User: The target is a UPF0033 domain-containing protein from unclassified Candidatus Rokubacteria, possibly just one domain of it. The binder is an antibody Fv.

Target sequence: MDSPHQVLDCRDELCPGPVIKVAKTLKTLGLNQVLEVHATDPGVVPDMEALAKQTGQQILEVVQEPDRTRILIRRLR

Starting Fv: VH: EVQLVQSGAEVKKPGESLKISCKGSGYSITNDFIGWVRQMPGKGLEWMGIIWVAVNNTRYSPSFQGQVTISADKSISTAYLQWSSLKASDTAMYYCARTDLSNLSTEFDIWGQGTMVTVSS VL: DIQMTQSPSTLSASVGDRVTITCRASQSIDDDLAWYQQRPGKAPKLLIYKASTLHSGVPSRFSGSGSGTEFTLTISSLQPDDFATYYCQHWDSSGTPITFGQGTKVEIK

Computed backbone of the complex, before any changes:
């Protein structure tokens, strides 16, 4: 498992806010770099899956924890 | 040519309902965020809300929460702004604008031509 | 929430003048700032994004700079088509809505 290049805190944010924040952050990363997203809204997972599909990025991992969800996204484009 | 084409000008009375449209021409808005912006006569730009069309997620400005409804119909590439009961203070120009998420962009690069809404007794 | 304050509100200038417009954010927004031009009776048009990147088709006399809380839009030599109102804009995804500055009107002197 690759270590993330950057961690982005989207806890307590509601859709579609995290999607915008993730898109802006991914654009600053290099190709193949990994963004780790922290979220609490359960709707963020399907949103990140939709973002990744629409933009050609890769979801590496979704980890459900008691107090947050962690989503690892690799920039491919 | 990729455009956003808005429905025509409206003249309404207070208390009437209204639904104006914003249609993608030359492309589909399915993957867009579509924002709605109000401009009262002689005033600046005010963001009203935004919809992510692909997943039908909306977010409203606090000033407009509960005042309007934003929606979209993917099958005809059209977003909507709707009032259930217009007020005279709703007299304004209304713009739609899109951001192209496919390039991870969040700026509004294409704007509709505007829809003038006039509400007078 | 983040507020965007532009200055000046109105500016009178002549063709050929160098024009500078300022936008201040109430909190740091890094370089996440866009500029729009609105000519009278027309829809806004994107000029600059990420504080300093020119949008496709925008003349090189337009430039943007700044980061953090202070941003400027500069027109190096004002042309007749540049008499318009200019808006800065930030889109904060952290629960803060899209925010426009109040606008700066550039008028013929």
């Amino acid at each position: 498992m690759d270590s993330p290049h950057q961690v982005l805190d989207c806890r307590d944010e509601l859709c579609p806010g995290p999607v915008i924040k993730v898109a802006k952050t991914l654009k600053t990363l290099g190709l193949n770099q990994v963004l780790e997203v922290h979220a609490t809204d359960p709707g963020v997972v399907p949103d990140m899956e939709a973002l990744a599909k629409q933009t050609g990025q890769q979801i590496l991992e979704v980890v459900q924890e008691p107090d947050r969800t962690r989503i690892l996204i690799r920039r491919l484009r | 040519e990729v455009q956003l084409v808005q429905s025509g000008a409206e003249v309404k009375k207070p208390g009437e309902s209204l639904k104006i449209s914003c249609k993608g021409s030359g492309y589909s808005i399915t993957n867009d965020f579509i924002g709605w912006v109000r401009q009262m006569p002689g005033k600046g730009l005010e963001w009203m809300g935004i919809i992510w069309v692909a997943v039908n997620n909306t977010r409203y400005s606090p000033s407009f929460q509960g005042q309007v409804t934003i929606s979209a119909d993917k099958s005809i590439s059209t977003a909507y702004l709707q009032w259930s009961s217009l007020k005279a203070s709703d007299t304004a120009m209304y713009y739609c604008a899109r951001t192209d998420l496919s390039n991870l962009s969040t700026e509004f690069d294409i704007w509709g031509q505007g829809t003038m809404v006039t509400v007078s007794s | 929430d983040i507020q965007m304050t532009q200055s000046p509100s109105t500016l009178s200038a002549s063709v050929g003048d160098r024009v500078t417009i300022t936008c201040r954010a109430s909190q740091s927004i890094d370089d996440d700032l866009a500029w729009y031009q609105q000519r009278p009776g027309k829809a806004p048009k994107l000029l600059i994004y990420k504080a300093s990147t020119l949008h496709s088709g925008v003349p090189s006399r337009f430039s943007g700079s700044g980061s953090g809380t202070e941003f400027t839009l500069t027109i190096s030599s004002l042309q007749p088509d540049d008499f318009a109102t200019y808006y800065c804009q930030h889109w904060d995804s952290s629960g803060t809505p899209i925010t426009f500055g109040q606008g700066t009107k550039v008028e013929i002197k």

Where do they meet?

Advisor: On a mostly helical face of the target, with a hydrophobic patch around P16, V19, I20 and L51, and polar residues including K24, K27, D47 and Q54. Numbering runs sequentially along each chain. All structures and binding effects here are computational predictions, not measurements.

User: Heavy-chain F33 rests on target P16, V19 and I20, heavy-chain R59 on target P16, and heavy-chain L104 on target A23, L26, K27 and T55. F33→M + R59→P + L104→I: good idea or bad idea for binding?

Advisor: Bad idea; predicted binding drops, so the starting design stays. Methionine hardly reaches the patch, proline keeps its contact, and isoleucine loses target L26 and T55. Heavy-chain S105 also loses its hydrogen bond to target K27. Thinner packing is a likely cause, but no single swap can be blamed.

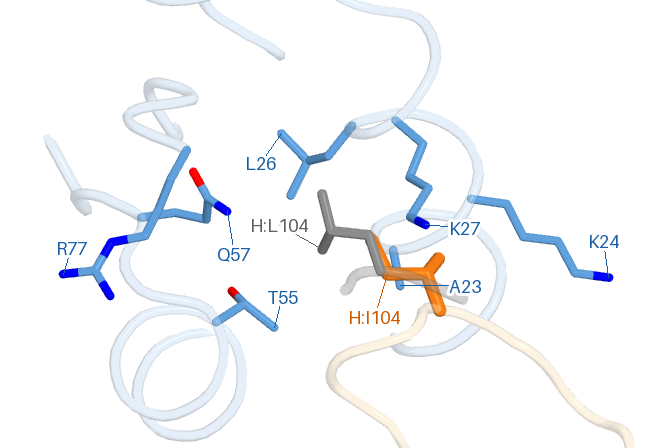
Heavy-chain L104→I, with the old side chain gray, the new one orange, and target residues including A23, L26, K27 and T55 blue. Each close-up shows one of several predicted models, with close polar atoms joined by dashes; the text follows the consensus of the predictions, so the two can differ.

User: Heavy-chain N31 lies against target Q54. Heavy-chain V55 grazes target D47 and A50, and heavy-chain N57 grazes target C15, P16 and D47. Is N31→S + V55→T + N57→S worth pursuing?

Advisor: Yes, it is predicted to bind better and becomes the best design so far. Heavy-chain S57 settles against target P16, which heavy-chain R59 leaves, while the other two keep their contacts. Small polar side chains may fit this edge better, though their separate contributions are unknown.

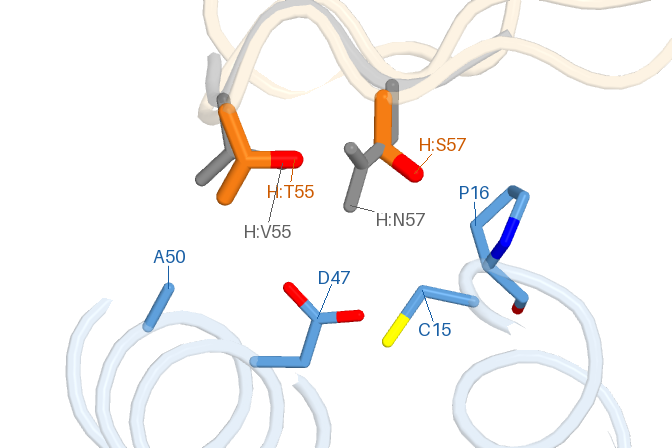
Heavy-chain N57→S + V55→T with target C15, P16, D47 and A50.

User: Light-chain D32 forms a salt bridge with target K24. Gain, loss or no change from D32→K?

Advisor: A large predicted loss, so aspartate stays. The bridge disappears and the new lysine only brushes target K24. Repulsion between positive charges probably replaces the attraction.

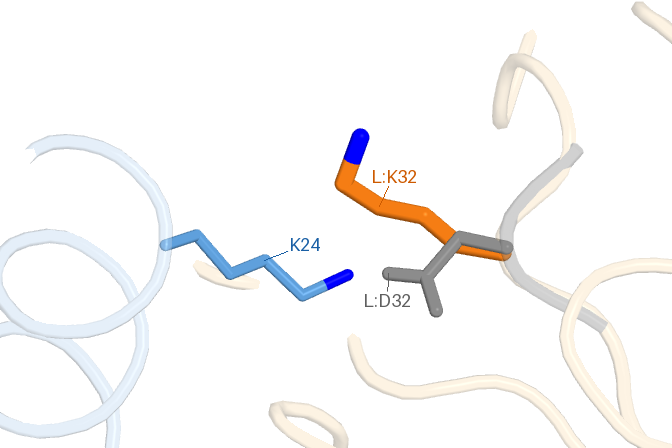
Light-chain D32→K beside target K24, with the old binder laid onto the new pose.

User: Consider heavy-chain F33→M + S102→R. The phenylalanine covers target P16, V19 and I20; the serine skims target Q54 and T55. Does this raise, lower or preserve binding?

Advisor: Preserves it in the prediction, and neither swap is kept. Here methionine holds the same patch, arginine stays peripheral, and heavy-chain S57 gains a hydrogen bond to target D47. A flexible hydrophobic side chain can apparently stand in for the ring in this setting.

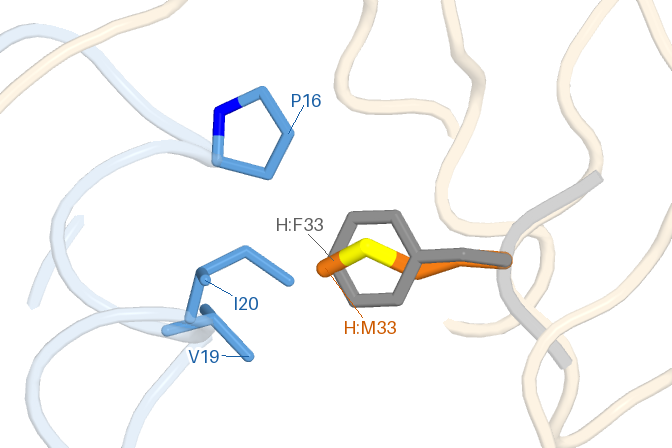
Heavy-chain F33→M with target P16, V19 and I20.

User: Heavy-chain W52 presses on target V19, D47, A50 and L51. Is W52→F a good idea or a bad one?

Advisor: Good idea; predicted affinity rises, making this the best design so far. Phenylalanine trades target L51 for P16. Target D47 gains packing from heavy-chain T55 and a hydrogen bond from heavy-chain S57, suggesting that the smaller ring lets the loop sit closer.

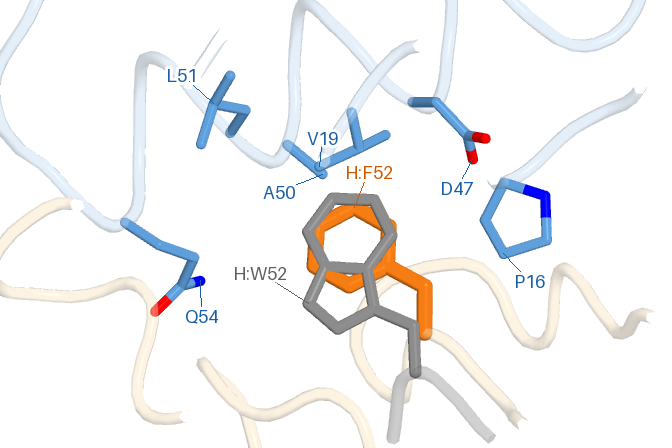
Heavy-chain W52→F with target P16, V19, D47, A50 and L51.

User: Heavy-chain T58 scarcely reaches target C15 and P16. Is the T58→K mutant worth pursuing?

Advisor: Not for binding, which is predicted to stay about level, so threonine remains. Lysine makes the same faint contacts, probably too marginal to matter.

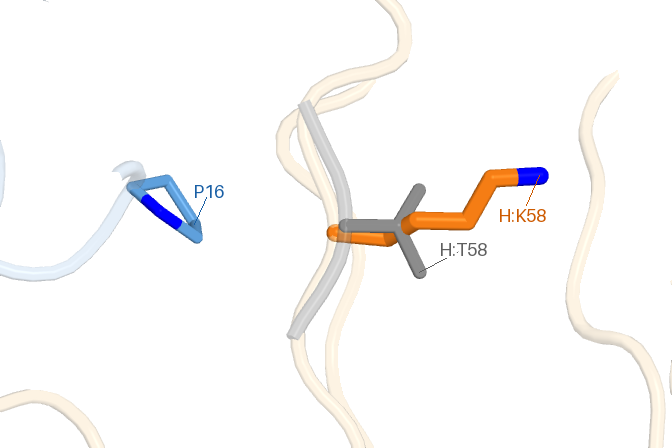
Heavy-chain T58→K near target P16.

User: Heavy-chain L101 leans on target L51, heavy-chain S102 skims target Q54 and T55, and light-chain S93 skims target E13 and K21. Gain, loss or no change from heavy-chain L101→F + heavy-chain S102→T + light-chain S93→N?

Advisor: A predicted loss, and the mutant is dropped. Phenylalanine adds target V19, A23 and T55 to its contacts, while the other two remain peripheral. The contacts don't explain the decline, although the ring might crowd the site.

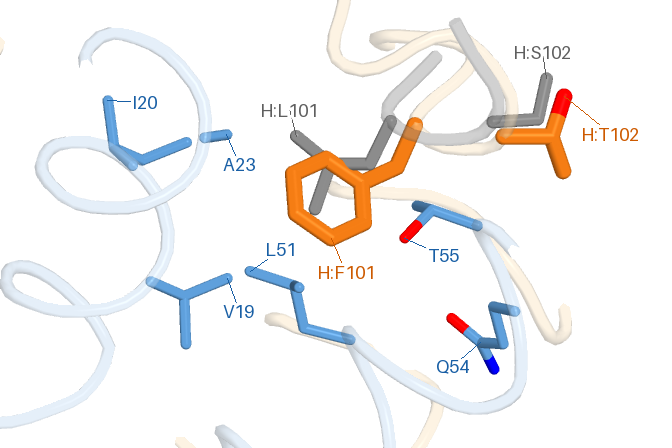
Heavy-chain L101→F + S102→T with target V19, A23, L51, Q54 and T55.

User: Consider heavy-chain A54→V + light-chain S93→K. The alanine just reaches target A50, and the serine target E13 and K21. Is binding raised, lowered or preserved?

Advisor: Preserved, as modelled; neither swap carries forward. Valine sits against target A50, but heavy-chain T55 loses its packing against target D47, possibly an even trade. The lysine remains at the fringe.

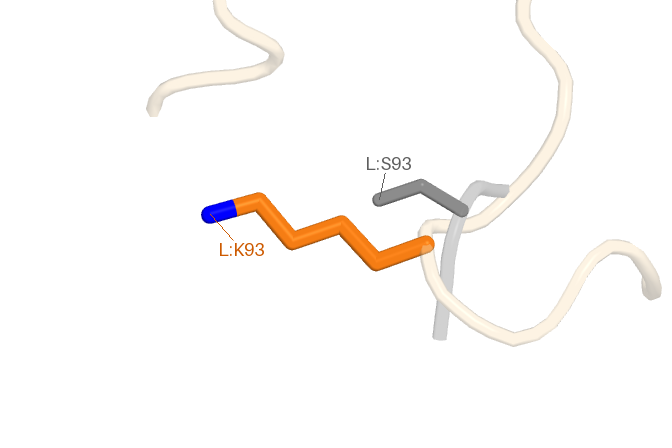
Light-chain S93→K, with no target residue close enough to draw.

User: Heavy-chain T55 touches and hydrogen-bonds to target D47, while heavy-chain N103 brushes target K27. T55→I + N103→L: good idea or bad?

Advisor: Bad idea; computed binding falls, and both are discarded. Isoleucine contacts target D47 and A50 but has no hydroxyl to donate a hydrogen bond, and heavy-chain S57 loses its bond to that aspartate too. Leucine still only brushes target K27. Depriving a carboxylate of polar partners plausibly hurts, though neither swap is isolated.

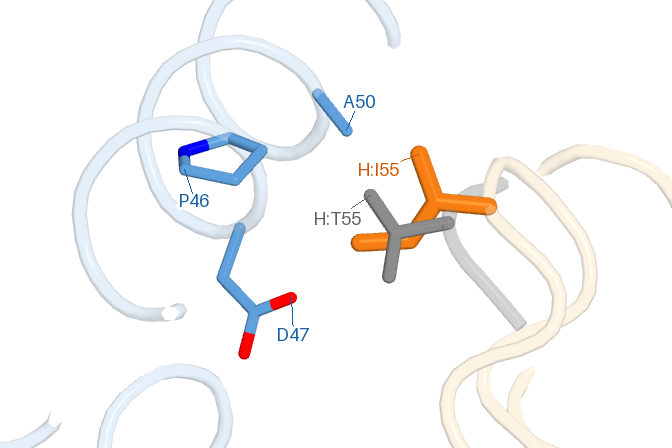
Heavy-chain T55→I with target P46, D47 and A50.

User: Heavy-chain F52 sits against target P16, V19, D47 and A50, and light-chain W91 against target I20. Is heavy-chain F52→M + light-chain W91→Q worth pursuing?

Advisor: No, it is expected to bind worse, so both rings stay. The replacements keep those contacts, and glutamine adds a backbone hydrogen bond with target K24, so contacts alone give no explanation. Broad, rigid rings may simply fit better at one or both positions.

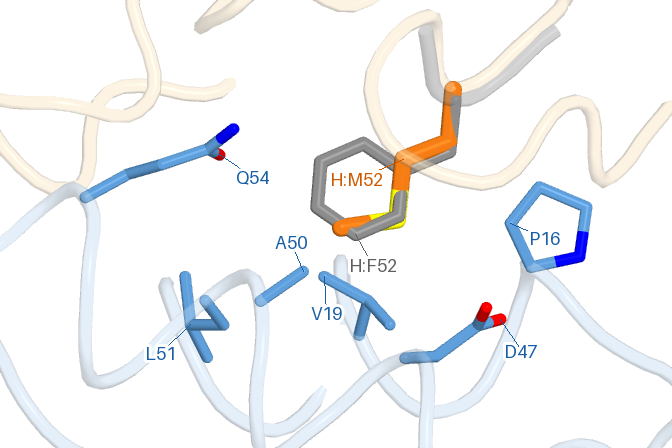
Heavy-chain F52→M with target P16, V19, D47 and A50.

User: Heavy-chain T58 grazes target C15 and P16, heavy-chain S102 grazes target Q54 and T55, and light-chain T53 has no consistent contact. Gain, loss or no change from heavy-chain T58→K + heavy-chain S102→R + light-chain T53→S?

Advisor: Essentially no predicted change, and none is adopted. Contacts stay as they are, presumably because all three lie outside the core of the interface.

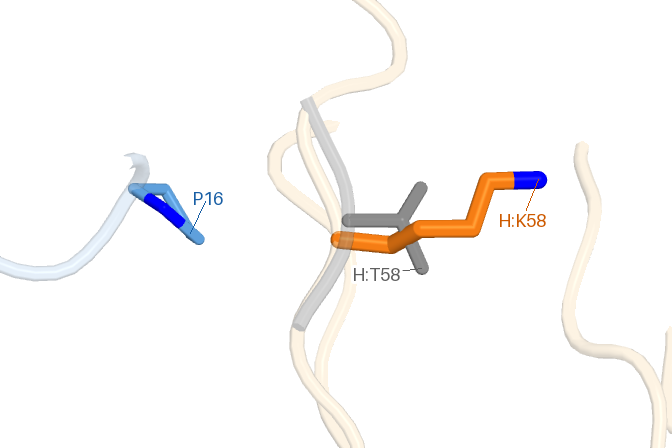
Heavy-chain T58→K beside target P16.

User: Consider heavy-chain T106→D, where threonine rests on target I20 and K24. Does it raise, lower or preserve binding?

Advisor: Preserves it, by the prediction, so threonine stays. Aspartate keeps both contacts and forms a salt bridge with target K24, but heavy-chain S105 loses its hydrogen bond to target K27. The effects may cancel.

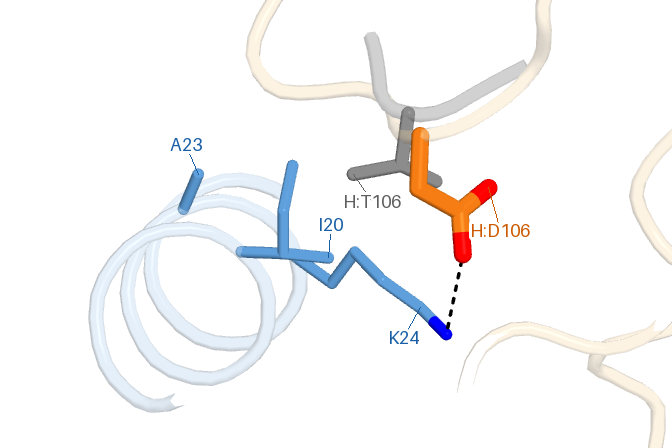
Heavy-chain T106→D with target I20, A23 and K24.

User: Heavy-chain I50 lightly touches target P16, and light-chain D32 pairs with target K24. Heavy-chain I50→V + light-chain D32→I: good idea or bad?

Advisor: Bad idea; modelled binding weakens, and the mutant is set aside. Valine stays marginal, while isoleucine meets target K24 without a charge to offer. Light-chain D30 takes over the salt bridge, but heavy-chain S105 and T106 lose their holds on target K27 and K24, respectively. The substitute bridge may not fully compensate, though valine could contribute to the loss.

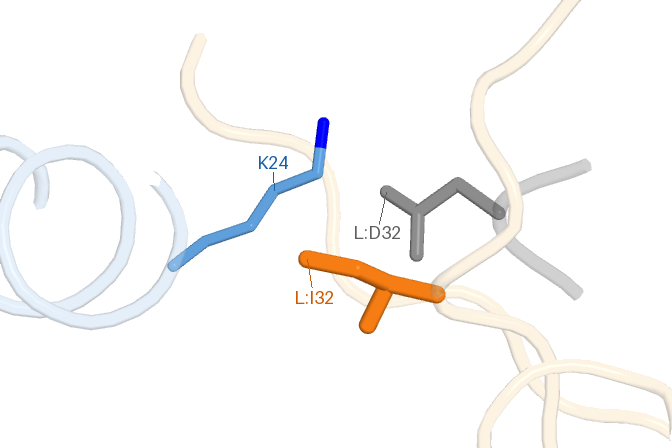
Light-chain D32→I beside target K24.

User: Heavy-chain A54 skims target A50, and heavy-chain S105 hydrogen-bonds to target K27. Is A54→P + S105→D worth pursuing?

Advisor: Yes, predicted binding improves, and this is now the best design so far. Aspartate forms a salt bridge with target K27, while proline only grazes target A50 and Q54. Charge pairing is a plausible reason, but proline may also help by stiffening its loop.

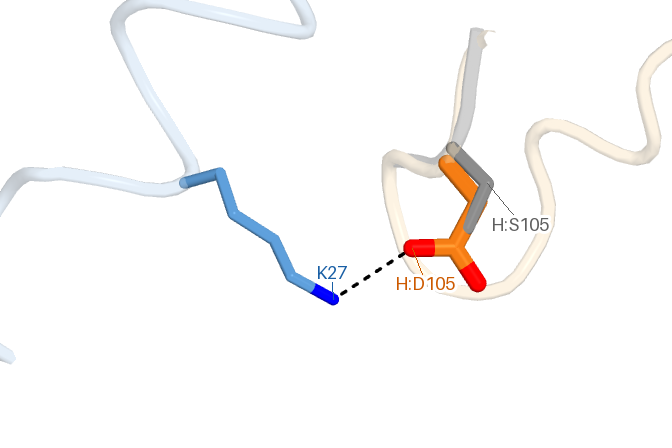
Heavy-chain S105→D beside target K27.

User: Heavy-chain L101 contacts target L51. Gain, loss or no change from L101→I?

Advisor: No real change is predicted, so leucine remains. Isoleucine keeps target L51 and adds A23, suggesting that either similarly sized side chain fills the space adequately.

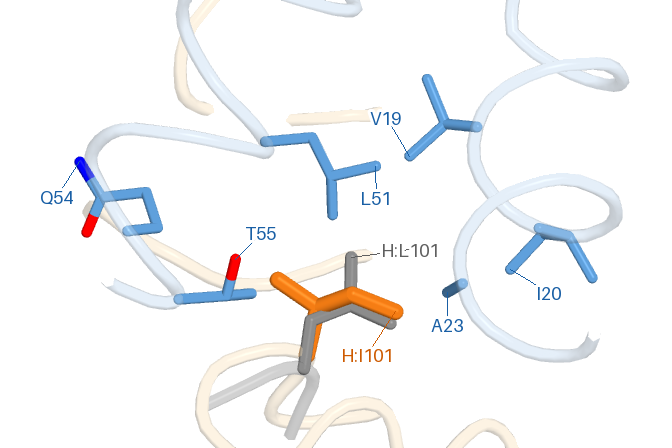
Heavy-chain L101→I with target V19, I20, A23 and L51.

User: Consider heavy-chain S102→R alone, where serine hardly reaches target T55. Does it raise, lower or preserve binding?

Advisor: Preserves it, as computed, and serine stays. Arginine merely skims target Q54 and T55, so its extra length probably finds no useful partner.

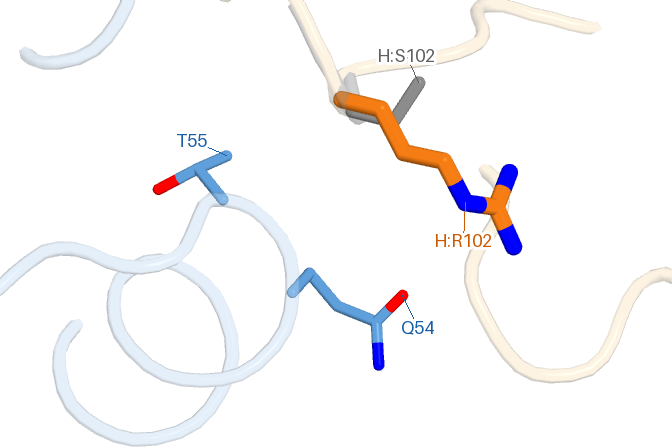
Heavy-chain S102→R with target Q54 and T55.

User: Which design is best overall?

Advisor: The one carrying heavy-chain N31→S + W52→F + A54→P + V55→T + N57→S + S105→D, with the light chain unchanged. It is predicted to bind far better than the start, and its interface is modelled with confidence.

Final Fv: VH: EVQLVQSGAEVKKPGESLKISCKGSGYSITSDFIGWVRQMPGKGLEWMGIIFVPTNSTRYSPSFQGQVTISADKSISTAYLQWSSLKASDTAMYYCARTDLSNLDTEFDIWGQGTMVTVSS VL: DIQMTQSPSTLSASVGDRVTITCRASQSIDDDLAWYQQRPGKAPKLLIYKASTLHSGVPSRFSGSGSGTEFTLTISSLQPDDFATYYCQHWDSSGTPITFGQGTKVEIK

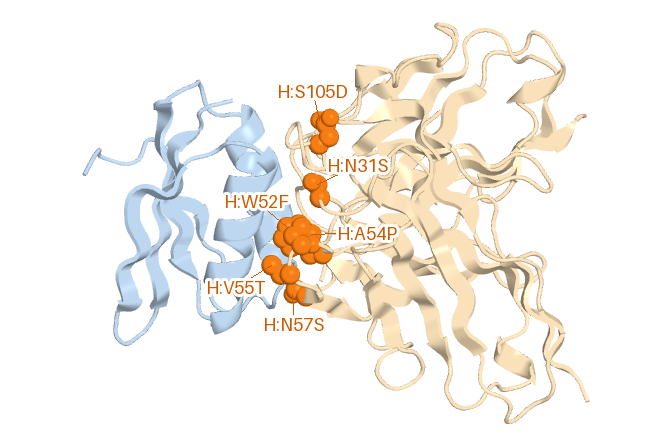
The whole final complex, with the target pale blue, the binder pale orange, and side chains that differ from the start as orange spheres.

User: What does this target want from a binder?

Advisor: The predictions favor a hydrophobic center with matched polar edges. Heavy-chain F33 and F52 and light-chain W91 cover the patch around target P16, V19 and I20, with phenylalanine preferred over tryptophan at heavy-chain 52. Medium aliphatic side chains suit the neighboring surface: leucine or isoleucine at heavy-chain 101 against target L51, and heavy-chain L104 against target A23 and L26.

Around that center, they favor acids facing the lysines, light-chain D32 for target K24 and probably heavy-chain D105 for target K27. Small hydroxyl residues at heavy-chain 31, 55 and 57 are favored as a group, facing target Q54, D47 and P16.

Above all, they argue against a positive charge at light-chain 32. Combined swaps also suggest avoiding the loss of polar partners for target D47, extra bulk at heavy-chain 101, and removal of the rings at heavy-chain 52 and light-chain 91 together. Long basic side chains at heavy-chain 58 and 102 bring no predicted benefit.